Side-chain swaps in a nanobody modelled against a DUF2188 protein

The target was a DUF2188 domain-containing protein from Hyphomicrobiales.

Target sequence: MPIYRLEPVDRDSPHWQRSWHRDVCLVGAASEAEARELAAAVFDQVVRHQGREPLVAPWSNKDLVTCTEADSVPDHMAEGMVALPDGLGGWQLRGQGVDSTEIDS

Starting nanobody, numbered sequentially along the chain: QVQLVESGGGSAQPGGSLRLSCAVSGSISNIEFAGWFRQAPGKQRELVARIDASDGETNYADSVKGRFTISRDNGWNTVYLQSNSLKPEDSAVYYCNVIEWGSNSPAFEVYWGQGTQVTVSS

In silico complex, binder last:
Amino acid sequence: MPIYRLEPVDRDSPHWQRSWHRDVCLVGAASEAEARELAAAVFDQVVRHQGREPLVAPWSNKDLVTCTEADSVPDHMAEGMVALPDGLGGWQLRGQGVDSTEIDS
Amino acid sequence: QVQLVESGGGSAQPGGSLRLSCAVSGSISNIEFAGWFRQAPGKQRELVARIDASDGETNYADSVKGRFTISRDNGWNTVYLQSNSLKPEDSAVYYCNVIEWGSNSPAFEVYWGQGTQVTVSS
Repeated sequence: MPIYRLEPVDRDSPHWQRSWHRDVCLVGAASEAEARELAAAVFDQVVRHQGREPLVAPWSNKDLVTCTEADSVPDHMAEGMVALPDGLGGWQLRGQGVDSTEIDS
Repeated sequence: QVQLVESGGGSAQPGGSLRLSCAVSGSISNIEFAGWFRQAPGKQRELVARIDASDGETNYADSVKGRFTISRDNGWNTVYLQSNSLKPEDSAVYYCNVIEWGSNSPAFEVYWGQGTQVTVSS
């Protein structure tokens, strides 16, 4: 079962108003399409009183988010899971700031 | 094993109301979000309404704001969508969604129901 890395192309795009998270995530899914759907399920939001330009949901948009298979993943990632970065080069565990991949040269 | 079962869908006339329910069963310890998504034929599944379990904050699609209300019981055993002033554009399969932060997992766990059809005649 693949783990996908979804990465925003342009974090300053106004379309990111449709998401409460605008950074990388990992998604356990059987396909790219499923990965994007799961990320959208977790992160999408609608905020419409900020302007009149149509905003698209970014996680399902290939121009806004790239999707590649991940090279390194935290333990216990499975289908249906969405992991957030911890800001330290690792992935956030619930209730803990565990950094399992923090490497500085 | 977490299971979500939607009910309350069906047919309505424009301006009518339906109350959707989502029965949540199984072991859920740490709900972060509960919500409703919908998918019309040929369209992507879209967020309709969501409750943030941490503070009770709700988020609604602009197309339903003021017409739809998401709620839940105290134990998160049932999540509701009160759908008022229905329009033909609201016709879709509605999916209940629960998002849990795993106890020993680095990730959100995403659960979906099977979907319930809402059809609003034109």

All structures and binding effects described here were computed, and none was measured.

The first mutant combined N30H, S105F and V110I. In the parent, the starting nanobody, Asn30 in CDR1 rested on the target's Arg94. In CDR3, Ser105 grazed the target's His76, Met81 and Leu93, while Val110 packed against its Leu38 and made a backbone hydrogen bond with its Gly80. Predicted binding was weaker, and the mutant could not be placed reliably on the target. All three side chains had grown, so crowding was plausible, but no one swap could be blamed.

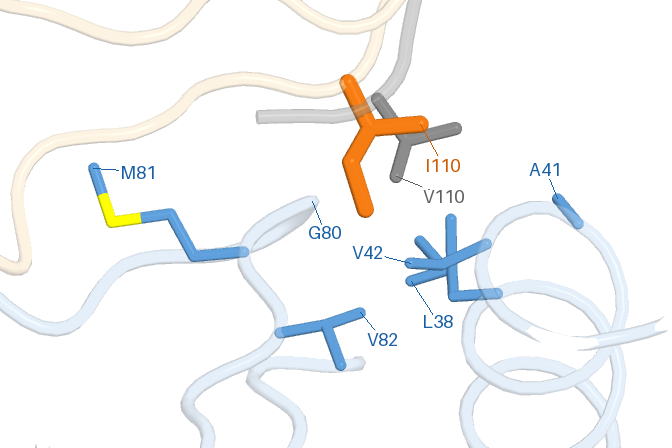
V110I, overlaid on the parent's pose, near target Leu38 and Gly80, with the old side chain gray, the new one orange and target residues blue. Only one of the repeated predictions is pictured each time, with dashes for its possible hydrogen bonds; the text counts only contacts that most of the models share.

E32Y, S105T and E109Y were tried together. Glu32 in CDR1 had brushed the target's Arg94, Ser105 had made only light contacts, and Glu109 in CDR3 had leaned on the target's Met81. Predicted affinity was essentially unchanged, and the parent was kept. Tyr109 still lay against Met81, while Tyr32 and Thr105 hardly reached the target. Nearby, the binder's Ala107 traded target Val82 and Ala83 for Leu93, suggesting that the loop had shifted without improving its fit.

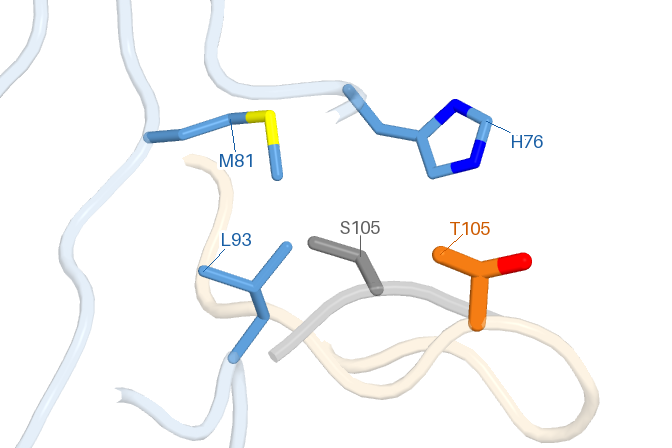
S105T beside target His76, Met81 and Leu93.

Another mutant carried N30E, R50S and F108L. Asn30 had touched the target's Arg94, and Arg50 in CDR2 had hydrogen-bonded to the target backbone at Ala41, Val42 and Asp44. Phe108 in CDR3 had packed against target Trp20, Val42 and Leu84, pairing its backbone with Val82. The mutant was predicted to bind worse, with no dependable binding mode. Serine is probably too short to replace arginine's hydrogen bonds, although the other swaps may have contributed.

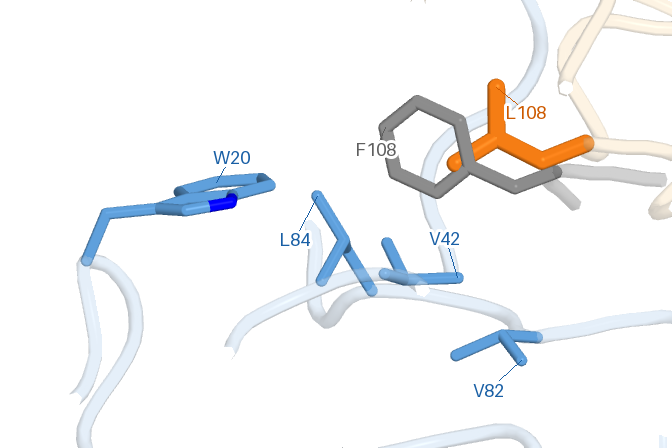
F108L, overlaid on the parent's pose, with target Trp20, Val42, Val82 and Leu84.

I99L and V110L altered two CDR3 residues that faced a target helix, Ile99 against Val42 and Val110 against Leu38. Predicted affinity was lower, and the model settled on no convincing complex. Both swaps preserved hydrophobicity but removed a branch at the beta carbon. Such branching favors an extended backbone, so shape may have mattered at one or both sites.

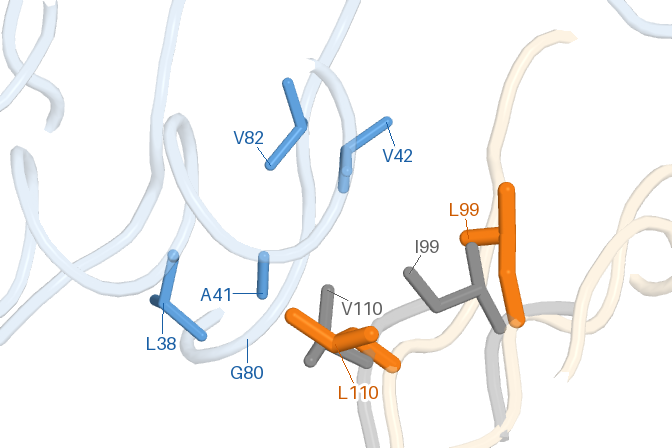
I99L and V110L, overlaid on the parent's pose, near target Leu38, Ala41 and Val42.

E109R reversed the charge of the residue lying on the target's Met81. Predicted binding was stronger, and this mutant became the parent. Arg109 only skimmed target Gly80 and Met81, while the framework residue Leu47 gained contact with target Val46. The contacts did not clearly explain the gain, but a positive charge may have suited the target's nearby Glu79.

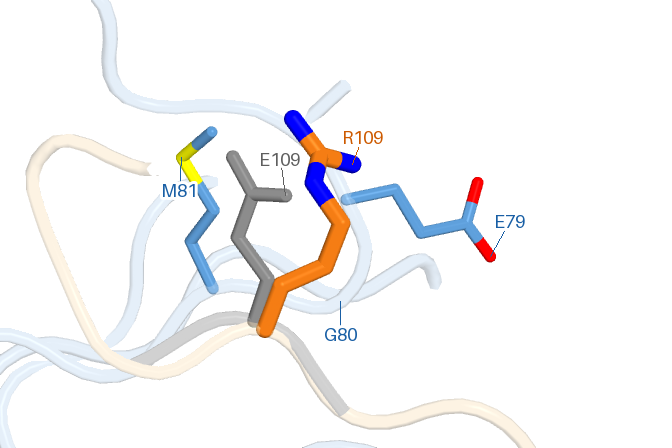
E109R near target Glu79, Gly80 and Met81.

P106G removed a CDR3 proline that packed against the target's Met81 and Leu93. The mutant was predicted to bind about as well as the parent and was not carried forward. Gly106 made only glancing contact with target Gln92 and Leu93, so the ring's packing and rigidity seemed dispensable in this version of the loop.

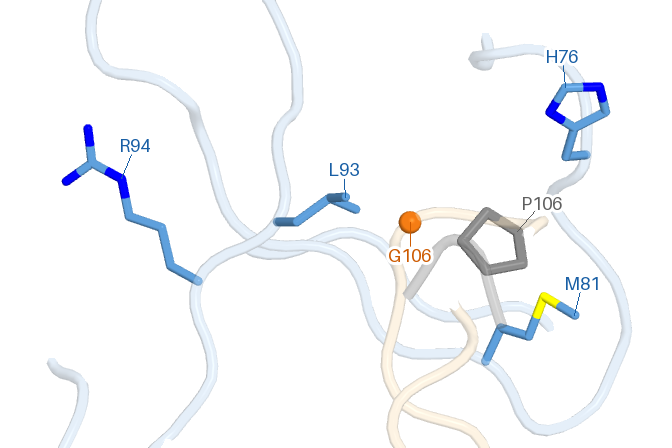
P106G with target Met81 and Leu93.

R50W, W101T and A107M came next. Arg50 had hydrogen-bonded to the backbone of target Asp44 and rested on Gln45. In CDR3, Trp101 had lain against target Arg94, and Ala107 against Val82 and Ala83. Predicted binding was much weaker, and no reliable complex emerged. Losing both arginine's hydrogen bonding and the broad ring at position 101 could account for this, though the effect of methionine could not be separated.

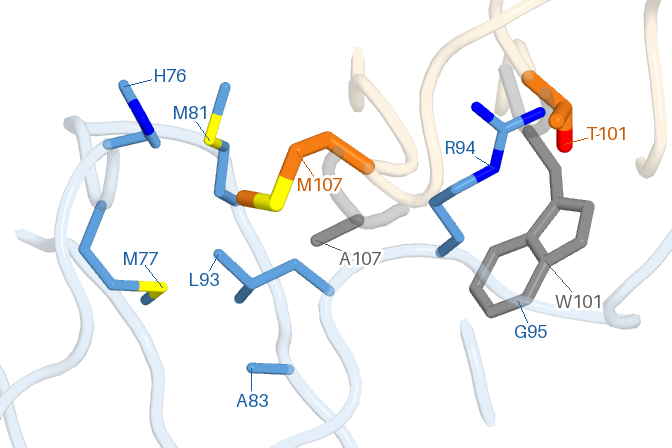
W101T and A107M, overlaid on the parent's pose, near target Met81, Ala83 and Arg94.

N97I was paired with I99L at the base of CDR3, where Asn97 had just reached the target's Ala41 and Ile99 had covered both Ala41 and Val42. This pair was predicted to bind worse. Ile97 now packed on Ala41, Leu99 retained only Val42, and the binder's Trp101 gained a backbone hydrogen bond to target Arg94. The added contacts evidently did not compensate. Leucine at 99 had now appeared in two mutants with lower predicted affinity, making it a suspect, though it was never tested alone.

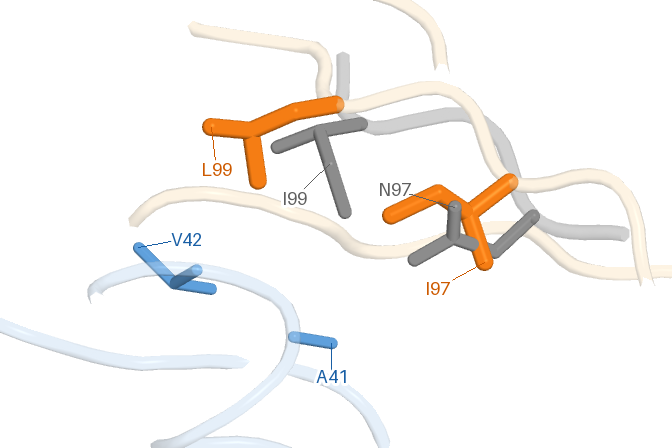
N97I and I99L facing target Ala41 and Val42.

A further mutant combined R50Y, I99T and R109F. Arg50 had engaged the target's Asp44 and Gln45, Ile99 its Ala41 and Val42, and Arg109, lightly, its Gly80 and Met81. Predicted affinity was far lower, and the binding mode was uncertain. Any of the three could have been responsible, since the mutant gave up a long hydrogen-bond donor, a hydrophobic contact and the recently favored charge.

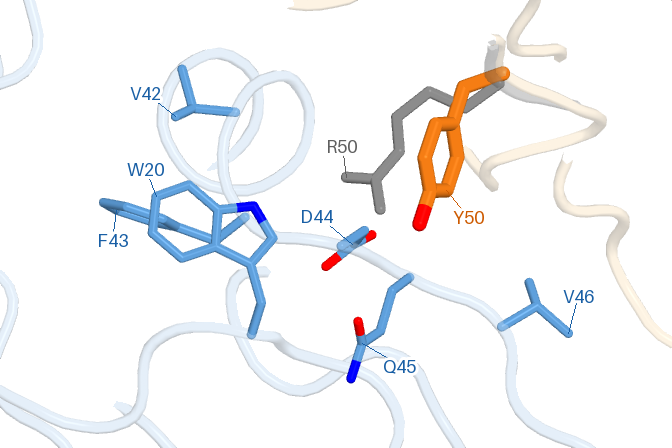
R50Y, overlaid on the parent's pose, near target Asp44, Gln45 and Val46.

V110T replaced one methyl group with a hydroxyl in the residue that packed on target Leu38 and paired with the Gly80 backbone. With this swap alone, predicted binding was much weaker, and the nanobody had no trustworthy placement. Threonine nearly matches valine in shape, so the likely cost was a polar group in a nonpolar site. The earlier isoleucine and leucine mutants hinted that size mattered too.

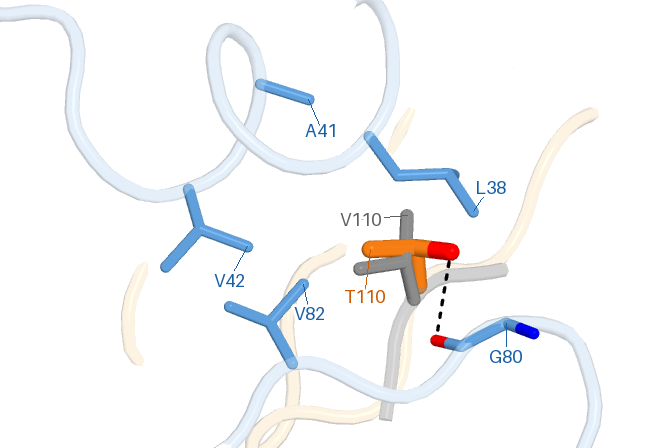
V110T near target Leu38, Val42 and Gly80.

S105T, A107F and F108I reworked the middle of CDR3. Ser105 had grazed the target's Leu93, Ala107 had sat on its Val82 and Ala83, and Phe108 had contacted its Trp20, Val42 and Leu84. The mutant was predicted to bind far better and became the parent. Phe107 spread across target Pro74, His76, Met77 and Met81. Ile108 packed on Val42 and Val82 and kept the backbone bond to Val82, while Thr105 remained peripheral. The binder's Trp101 also gained a backbone hydrogen bond to target Arg94, and Pro106 reached target Trp91. An aromatic ring covering a largely nonpolar patch offered an attractive explanation, but the credit belonged to the three swaps jointly.

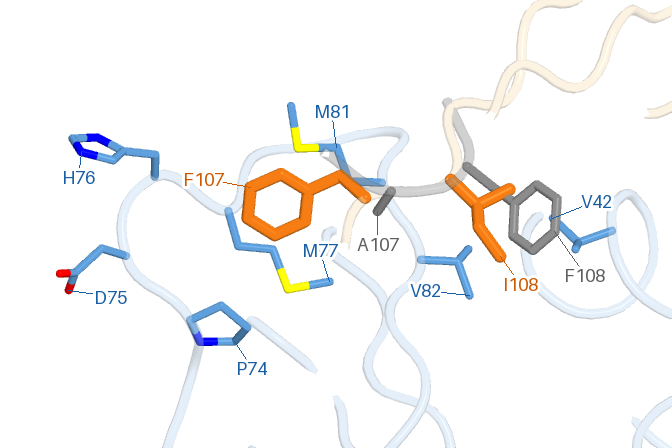
A107F and F108I with target Val42, Pro74, His76, Met77, Met81 and Val82.

I31W and E32Y were made in CDR1. In this parent, Ile31 had no steady target contact, and Glu32 formed a salt bridge with the target's Arg94. Predicted affinity was higher, and both swaps were carried forward. Trp31 made a backbone hydrogen bond to Arg94, and Tyr32 packed against the same residue. Aromatic rings can lie favorably along arginine, which may have offset the lost salt bridge. However, E32Y had also been part of an earlier neutral mutant, so tyrosine could not be credited alone.

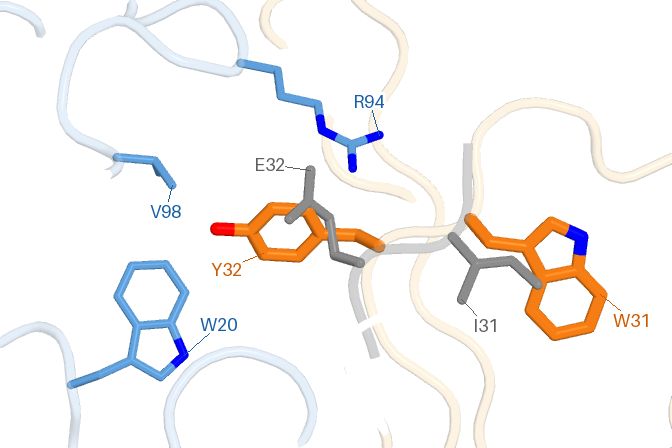
I31W and E32Y near target Trp20 and Arg94.

Y32T, G102I and T105I all lay near the target's Arg94. Tyr32 had packed on it, while Gly102 and Thr105 in CDR3 had only brushed it. Predicted binding was much weaker, with no well-defined complex. The missing ring may have mattered, or the isoleucines may have strained the loop, since glycine allows backbone angles that isoleucine resists.

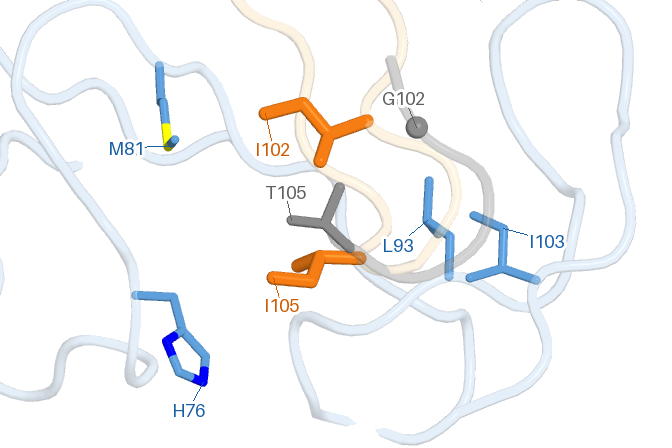
G102I and T105I near target His76, Met81 and Leu93.

P106G was then combined with F107L. Pro106 had rested on the target's Trp91 and Leu93, and Phe107 on its Pro74, His76, Met77 and Met81. This mutant was predicted to bind far worse. Leu107 kept those partners and added Ala83, but Gly106 made only light contacts, and the binder's Trp31 and Tyr32 lost their hold on target Arg94. Because P106G had been neutral before, suspicion fell on the loss of phenylalanine, although proline may have become more important in the altered loop.

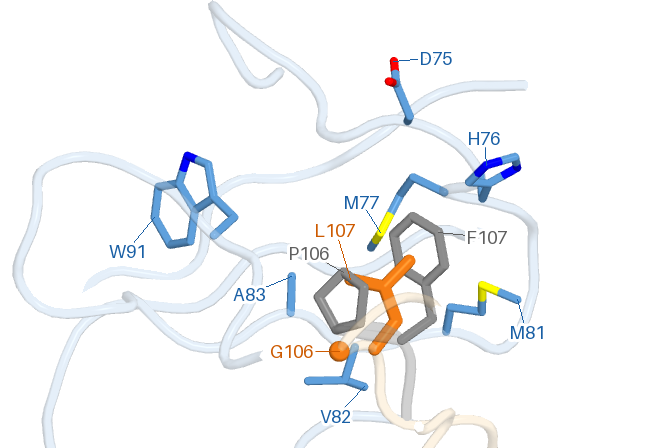
P106G and F107L with target His76, Met77, Met81, Ala83 and Trp91.

F107L was also tried with I108L. Phe107 had covered the target patch around Met77, and Ile108 had packed on target Val42 and Val82. Predicted affinity was far lower. Leu107 again reached the same patch plus Ala83, while Leu108 kept its backbone bond but lost its packing. A salt bridge between framework Arg45 and target Glu37 also disappeared. Touching the same residues apparently did not make leucine equivalent to a flat ring at 107, and it seemed a poor fit at 108 as well.

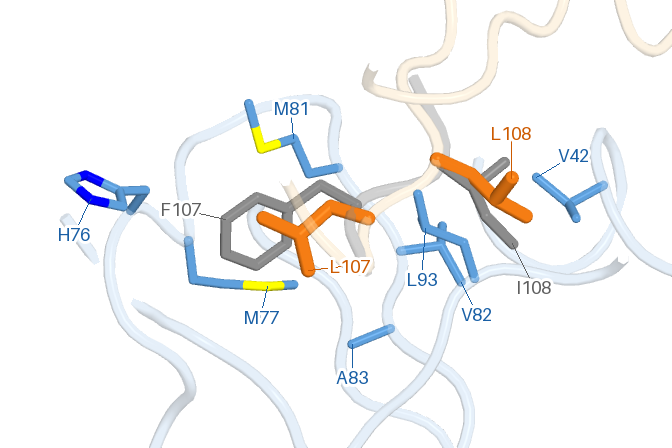
F107L and I108L with target Val42, Met77, Met81 and Val82.

N59R lengthened a CDR2 residue that rested on the target's Val46. Predicted binding was about the same, and the parent was retained. Arg59 only grazed Val46, suggesting that this contact contributed little.

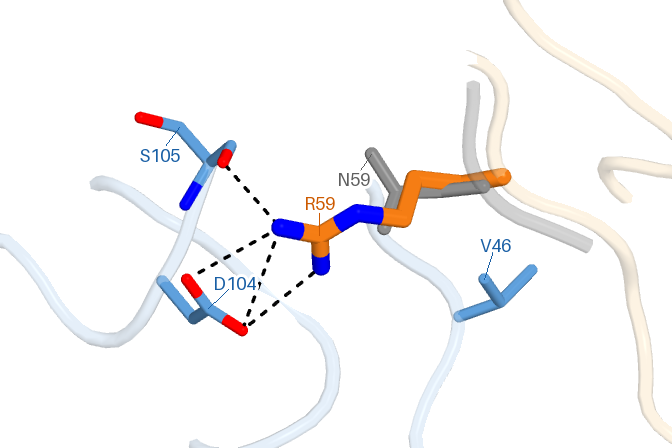
N59R near target Val46, Asp104 and Ser105.

Y32F and F107N changed the tyrosine lying on target Arg94 and the phenylalanine covering the Met77 patch. The mutant was predicted to bind much worse and could not be positioned with confidence. Position 32 lost only a hydroxyl, whereas 107 became small and polar, so F107N was the likelier cause, though the two were not separated.

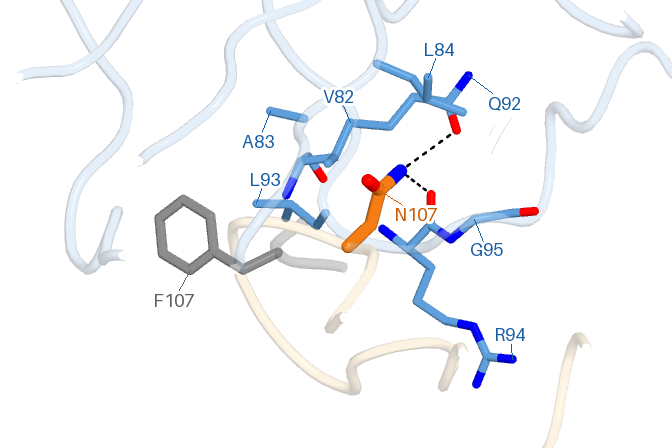
F107N with target Val82, Ala83, Leu84 and Leu93.

The best design overall carried I31W, E32Y, S105T, A107F, F108I and E109R. It was predicted to bind far better than the starting nanobody, through a confidently modelled interface.

Best design: QVQLVESGGGSAQPGGSLRLSCAVSGSISNWYFAGWFRQAPGKQRELVARIDASDGETNYADSVKGRFTISRDNGWNTVYLQSNSLKPEDSAVYYCNVIEWGSNTPFIRVYWGQGTQVTVSS

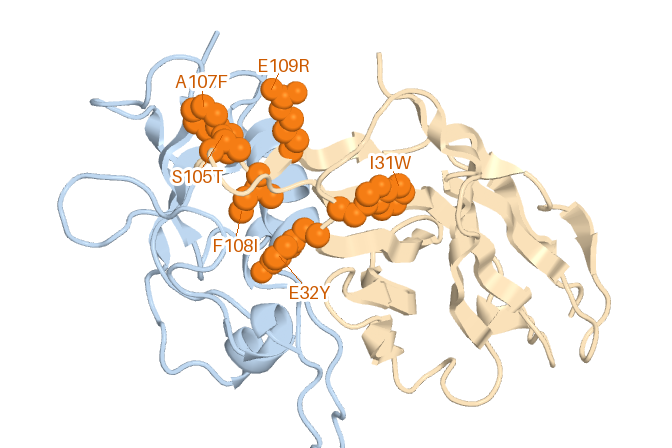
The whole final complex, with the target pale blue, the binder pale orange and the side chains that differ from the start as orange spheres.

The predictions favored a binder whose CDR3 paired its backbone with target Gly80 and Val82 and presented closely fitted nonpolar side chains. These were Val110 against target Leu38, Ile108 against Val42 and Val82, Ile99 against Ala41 and Val42, and Phe107 across Pro74, His76, Met77 and Met81. They also favored aromatic residues at binder positions 31, 32 and 101 around target Arg94, arginine at 50 to reach the Asp44 backbone, and arginine at 109. Position 59 tolerated arginine. The clearest thing to avoid was a polar group at 110. On evidence from combined swaps only, the predictions also disfavored replacing Arg50 or Phe107 and putting leucine at 99, 108 or 110.